Client: A cysteine sits on a strand at the site where this minibinder meets its target, a bacterial RusA family crossover junction endodeoxyribonuclease.

The target is: MTYICQEIKGVPYSKHKRRGKVTAPAEWTQKIIDQTKDLPRVKEACVLNITFLLPPDKFPTDFPYGPDLDNLLKRFLDALNRTIFSETSGKDSCIVSLNVMKTKVESESVAGALLEVLPVSIT

The starting binder is: QPPRIKEVELDAEFKGETYYVRLAFNEDNESMFIHEIYTSKGERLYHFYDSKFREIVREKVKELLQ

Folding the sequences together gives this model.
């Protein structure tokens, strides 16, 4: 029975960049991998809860409100498929309930993602 | 073996207001996932994040679990 509760540090990215620091999205992926590589492997149906913590320049006060949540999630799951979901046939297909949000944080120093994985049998 | 992740409920004061908080706490690295926040008037807050609030909550969880 796998239960995960982990704070992940780094600035979240959703897509590849063509200008500026073009390595930053890949660096975010690597930070997720590095901070989840030693966590338990999920081998059963699970609930996944994620909160993305976006610094002010990525979460403006008016529409549009920063990067698309589904694109943030796709990159995040791609990273988790190499760590916590790496030993499950179908990888993240074991997720039967998914809750994702994004919110603004005060600065890059507190940017990141909050990750929780719950086994279905607890519910 | 004792569980490393605890479900915790507590009241926390922040900027003169009392909040009811339900959360998961990782005893190994002090990571938190807050599930519910209610105001003293019973209103649920769905999109509330403040790093100082989180540190107040973390300290209270640590005291509770000593």

Consultant: All structures and binding effects here are computed, with nothing measured. Each design is compared with the parent sequence, the best so far, and substitutions always refer to the binder.

Client: Would it bind better or worse after Asn26Pro + Arg58Lys?

Consultant: Far worse, by prediction, with no reliable pose. Asn26 hydrogen-bonds to the backbone of target Cys5, and Arg58 forms a salt bridge with target Glu7. Proline cannot donate that bond and lysine is shorter, so either could be responsible.

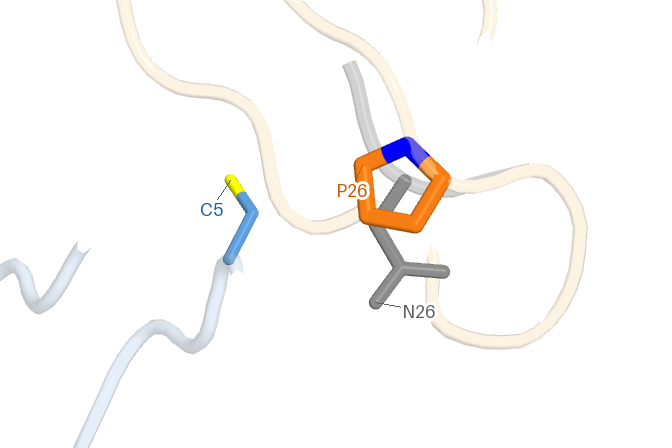
Asn26Pro beside target Cys5, with the old side chain gray, the new one orange and target residues blue. In every panel, a dashed line is a polar contact in that particular model; the discussion ignores those that don't recur across predictions.

Client: What's the likely effect of Asp50His?

Consultant: A predicted gain in binding. Asp50 sits near target Glu106, whereas histidine only grazes it, probably relieving repulsion between like charges. Binder Tyr49 also trades target Val105 for Thr51 and Leu114. This becomes the parent sequence.

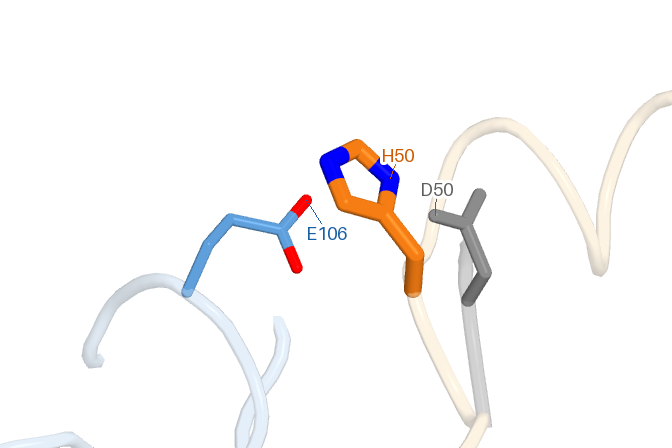
Asp50His near target Glu106.

Client: Does His35Arg favour binding or disfavour it?

Consultant: Neither, the prediction suggests. A hydrogen bond to target Glu116 becomes a salt bridge, and arginine also bonds to target Tyr3. The added contact brings no clear benefit, so histidine stays.

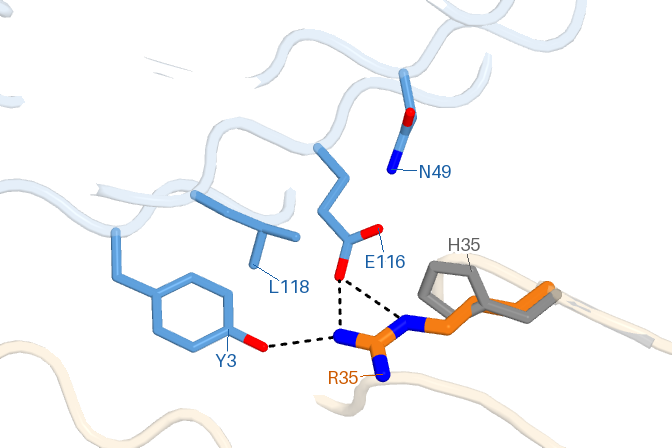
His35Arg with target Tyr3, Asn49, Glu116 and Leu118.

Client: Is the His50Asn variant worse than the parent sequence?

Consultant: Yes, it is predicted to be worse. Asparagine hydrogen-bonds to target Glu106, but binder Tyr49 shifts back from target Thr51 and Leu114. Removing the negative charge may be only part of histidine's advantage.

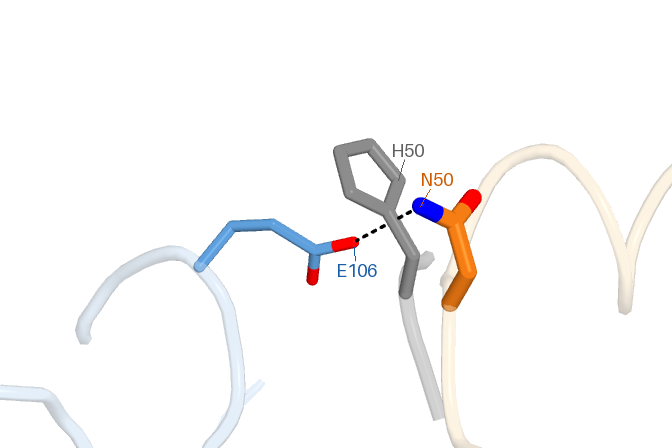
His50Asn near target Glu106.

Client: Better or worse with Asn26Asp + Met32Phe + Phe33Arg?

Consultant: Much worse in the model, which finds no convincing placement. Asn26 and the Met32 backbone bond to target Cys5 and Glu7, while Phe33 lies against target Asn49, Ile50, Leu114, Leu115 and Glu116. A charge may suit that partly greasy patch poorly, though no substitution is isolated.

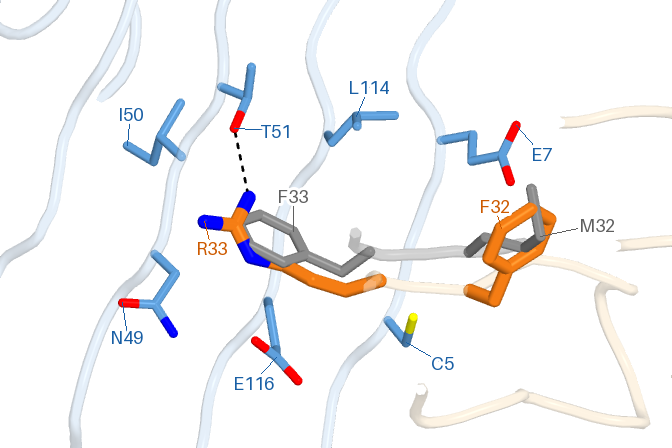
Phe33Arg and Met32Phe with target Cys5, Glu7, Ile50, Leu114 and Glu116.

Client: What should I expect from Ile34Leu + Phe48Leu + Tyr49Arg?

Consultant: A large predicted loss. Positions 34 and 48 make little contact either way. Tyr49 covers target Thr51, Leu53, Thr103 and Leu114, whereas arginine bonds to Thr51 and leans on Met101. Losing the ring's coverage is a plausible cause.

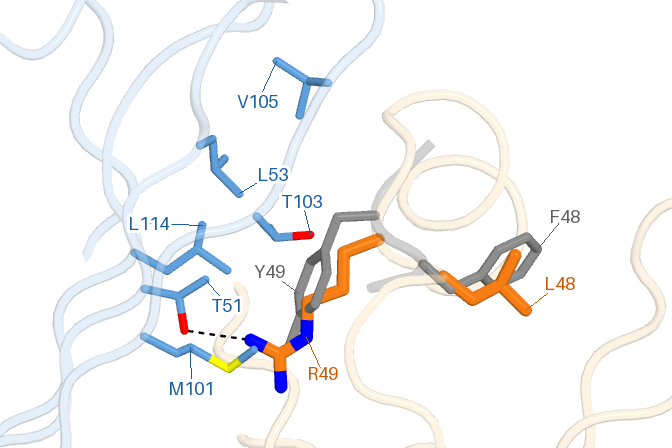
Tyr49Arg and Phe48Leu with target Thr51, Leu53, Met101 and Thr103.

Client: Is binding favoured by Glu30Asp + His35Arg + His47Phe?

Consultant: It is, by prediction, and all three enter the parent sequence. Position 30 still only brushes target Glu7, and Arg35 pairs with target Glu116. Phe47 keeps touching target Phe59 and replaces a hydrogen bond to Thr103 with packing. Arg35 alone changed little, so the others or the combination probably matter.

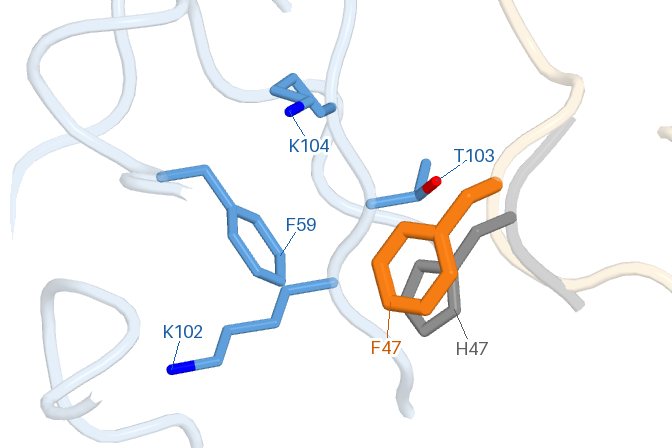
His47Phe with target Phe59, Lys102, Thr103 and Lys104.

Client: Is Asp30Glu + His50Asp + Ile56Leu worse than the parent sequence?

Consultant: Yes, predicted binding is far worse. Asp50 again faces the negative target Glu106, and binder Tyr46 and Phe47 lose contacts. Positions 30 and 56 contribute little directly, making repulsion the likeliest explanation.

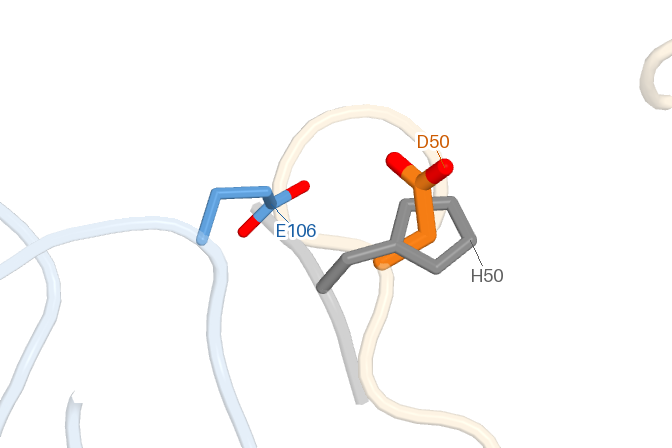
His50Asp near target Glu106.

Client: Would Ala24Phe + Asn29Met + Phe33Tyr bind better or worse?

Consultant: Far worse, the model suggests, with no dependable pose. Ala24 just reaches target Cys5 and Glu116, Asn29 bonds to target Gln6, and Phe33 packs closely. Added bulk or the missing amide could be to blame.

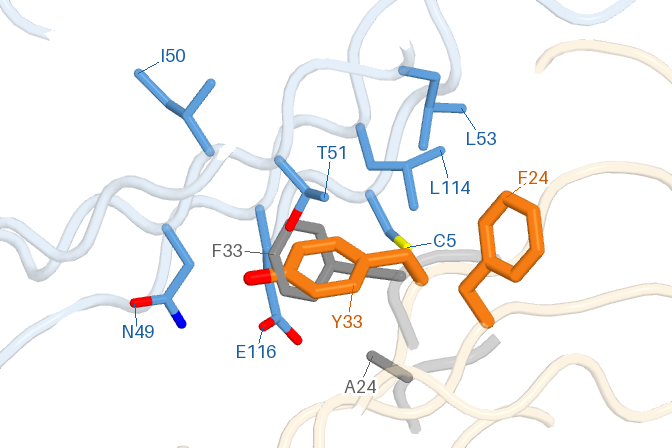
Phe33Tyr and Ala24Phe with target Cys5, Asn49, Leu114 and Glu116.

Client: What's the likely effect of Pro3Ala + Ile5Gly?

Consultant: A predicted gain, and both are carried forward. Position 3 remains peripheral. Ile5 rests on target Tyr3, Ile4 and Cys5, whereas Gly5 makes a backbone hydrogen bond to Tyr3. Binder Arg4 now touches Tyr3 too, and Asn29 bonds to the Cys5 backbone. A more flexible loop may settle closer.

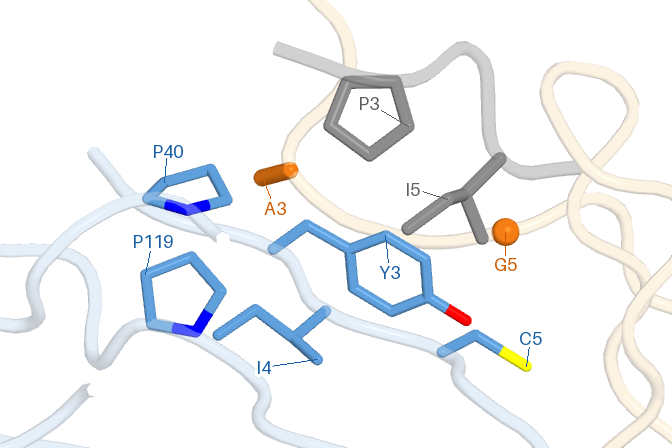
Ile5Gly and Pro3Ala with target Tyr3, Ile4, Cys5 and Pro119.

Client: Does Arg35Gln + Tyr46Leu + Arg54Leu favour binding?

Consultant: It strongly disfavours predicted binding, leaving the pose uncertain. Glutamine cannot keep Arg35's salt bridge to target Glu116. Tyr46 bonds to target Thr103 through backbone, and Arg54 hardly meets the target, so the contacts don't fully explain the loss.

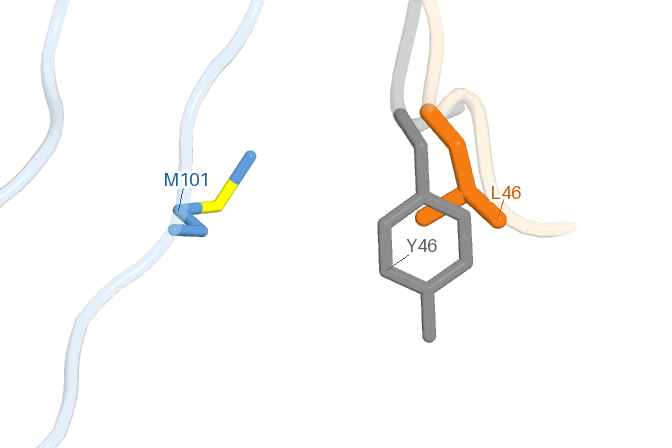
Tyr46Leu near target Met101.

Client: Is the Asn29Met + Arg44Ile + Ser51Arg variant worse?

Consultant: Yes, far worse as modelled. Met29 exchanges hydrogen bonds to target Cys5 and Gln6 for packing on Tyr3 and Ile4. Arg51 keeps the backbone bond to target Glu106, but loses serine's other bond and approaches the positive target Lys9. Position 44 loses only a marginal contact.

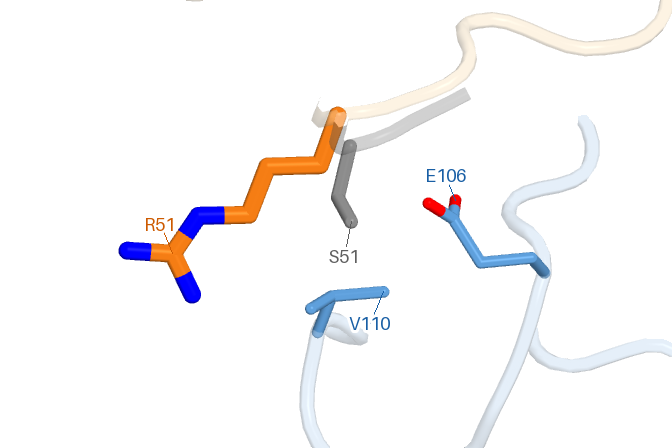
Ser51Arg with target Glu106 and Val110.

Client: Better or worse after Ser31Arg + Met32Asn?

Consultant: Predicted to be much worse. Ser31 fits against target Cys5, Gln6 and Glu7, while arginine retains only Gln6. Hydrogen bonds from both positions to Glu7 disappear, as do those from binder Gly5 and Asn26, suggesting the strands no longer align.

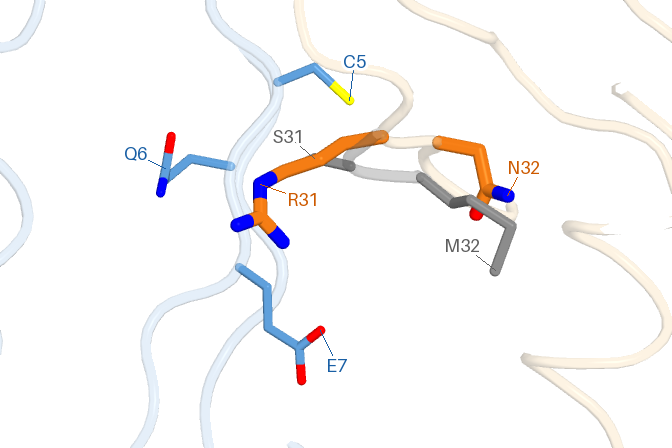
Ser31Arg and Met32Asn with target Cys5, Gln6 and Glu7.

Client: What is Phe47Glu likely to do?

Consultant: No real change is predicted, so Phe47 stays. Packing on target Phe59 gives way to a bond between backbones at target Lys104, which may compensate.

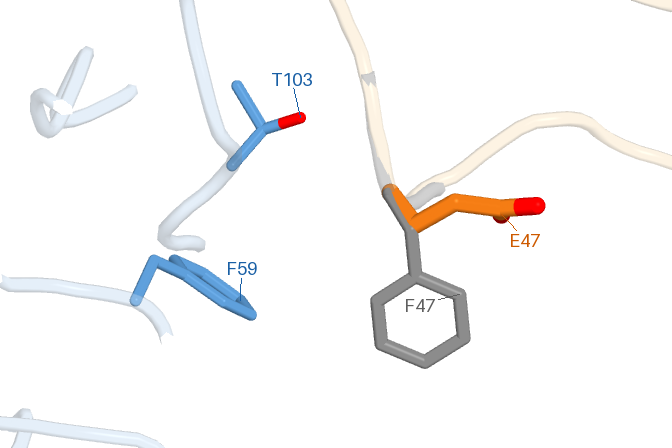
Phe47Glu with target Phe59 and Thr103.

Client: Does Ala3Pro + His50Ser favour binding or disfavour it?

Consultant: It heavily disfavours it, by prediction. His50 now both bonds to and packs against target Glu106, and serine keeps only the bond. Pro3 remains peripheral, but binder Arg4 loses its packing on target Tyr3. Either end could matter.

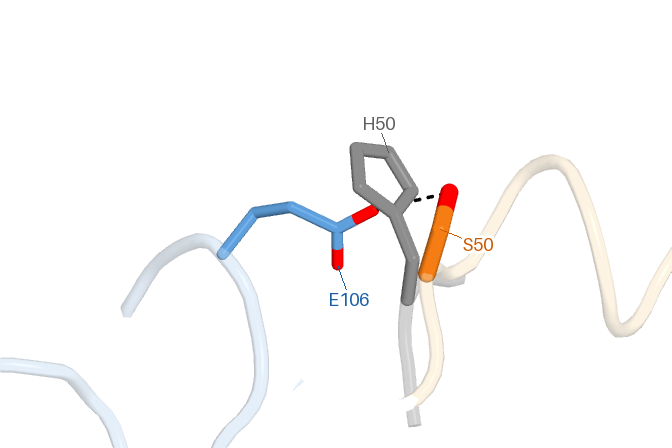
His50Ser near target Glu106.

Client: Is Arg4Lys + Phe33His + Tyr46Phe worse than the parent sequence?

Consultant: Yes, predicted binding falls sharply. Lys4 scarcely reaches target Tyr3, while Phe46 retains the backbone bond to target Thr103. His33 gains a bond to target Thr51 but loses Leu115, and binder Gly5 and Ser31 lose hydrogen bonds. A smaller, polar ring may fit less well.

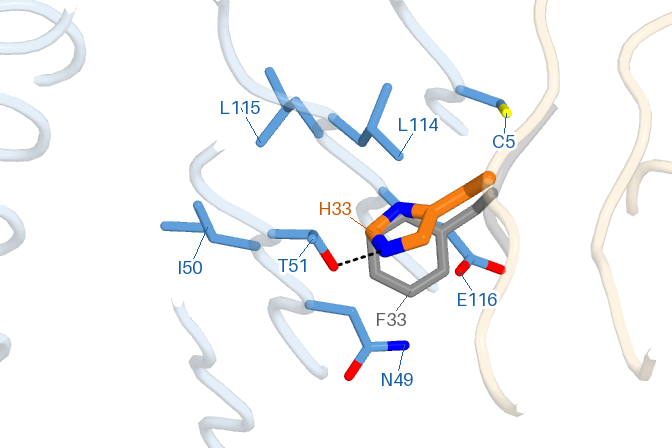
Phe33His with target Asn49, Thr51, Leu114, Leu115 and Glu116.

Client: Would Arg35Asn + Tyr49Asn + Arg54Leu bind better or worse?

Consultant: Far worse in the prediction, without a trustworthy pose. Asn35 cannot form the salt bridge to target Glu116, and Asn49 is probably too small to replace the ring covering target Thr51, Leu53, Met101 and Thr103. Arg54 has only faint contacts to lose.

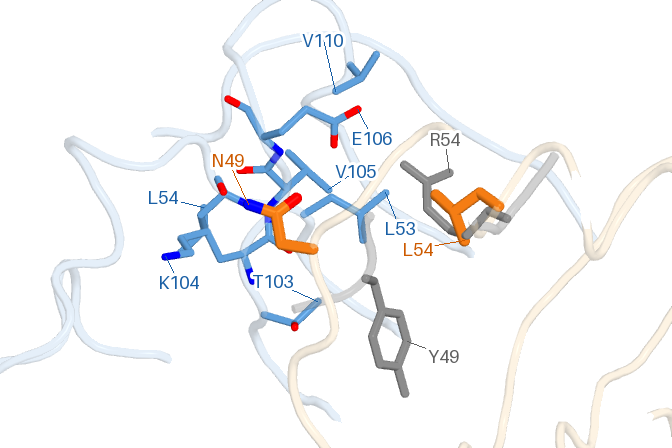
Tyr49Asn and Arg54Leu laid onto the parent's pose, with target Leu53, Thr103, Val105 and Val110.

Client: Which design is best overall?

Consultant: The one carrying Pro3Ala + Ile5Gly + Glu30Asp + His35Arg + His47Phe + Asp50His. It is predicted to bind far better than the start, with a confidently modelled interface.

Its sequence is: QPARGKEVELDAEFKGETYYVRLAFNEDNDSMFIREIYTSKGERLYFFYHSKFREIVREKVKELLQ

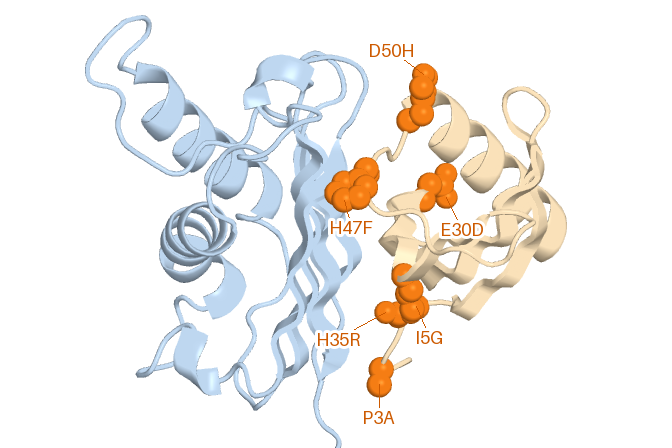
The final complex, with the target pale blue, the binder pale orange and side chains that differ from the start as orange spheres.

Client: What does this target want from a binder?

Consultant: The predictions favour close hydrogen bonding along target Tyr3 to Glu7, using binder Gly5, the amides of Asn26 and Asn29, a small Ser31 and the Met32 backbone. They favour aromatic rings at binder 33 and 49, covering the surface around target Leu114 and Leu53, and binder His50 and Ser51 beside target Glu106. Histidine or arginine at binder 35 suits target Glu116, while binder 47 tolerates phenylalanine or glutamate.

They argue against an acid or a small polar side chain at binder 50. Replacing the rings at 33 and 49, or adding bulk at 29, 31 and 51, also looks unwise, though those losses all come from combined substitutions.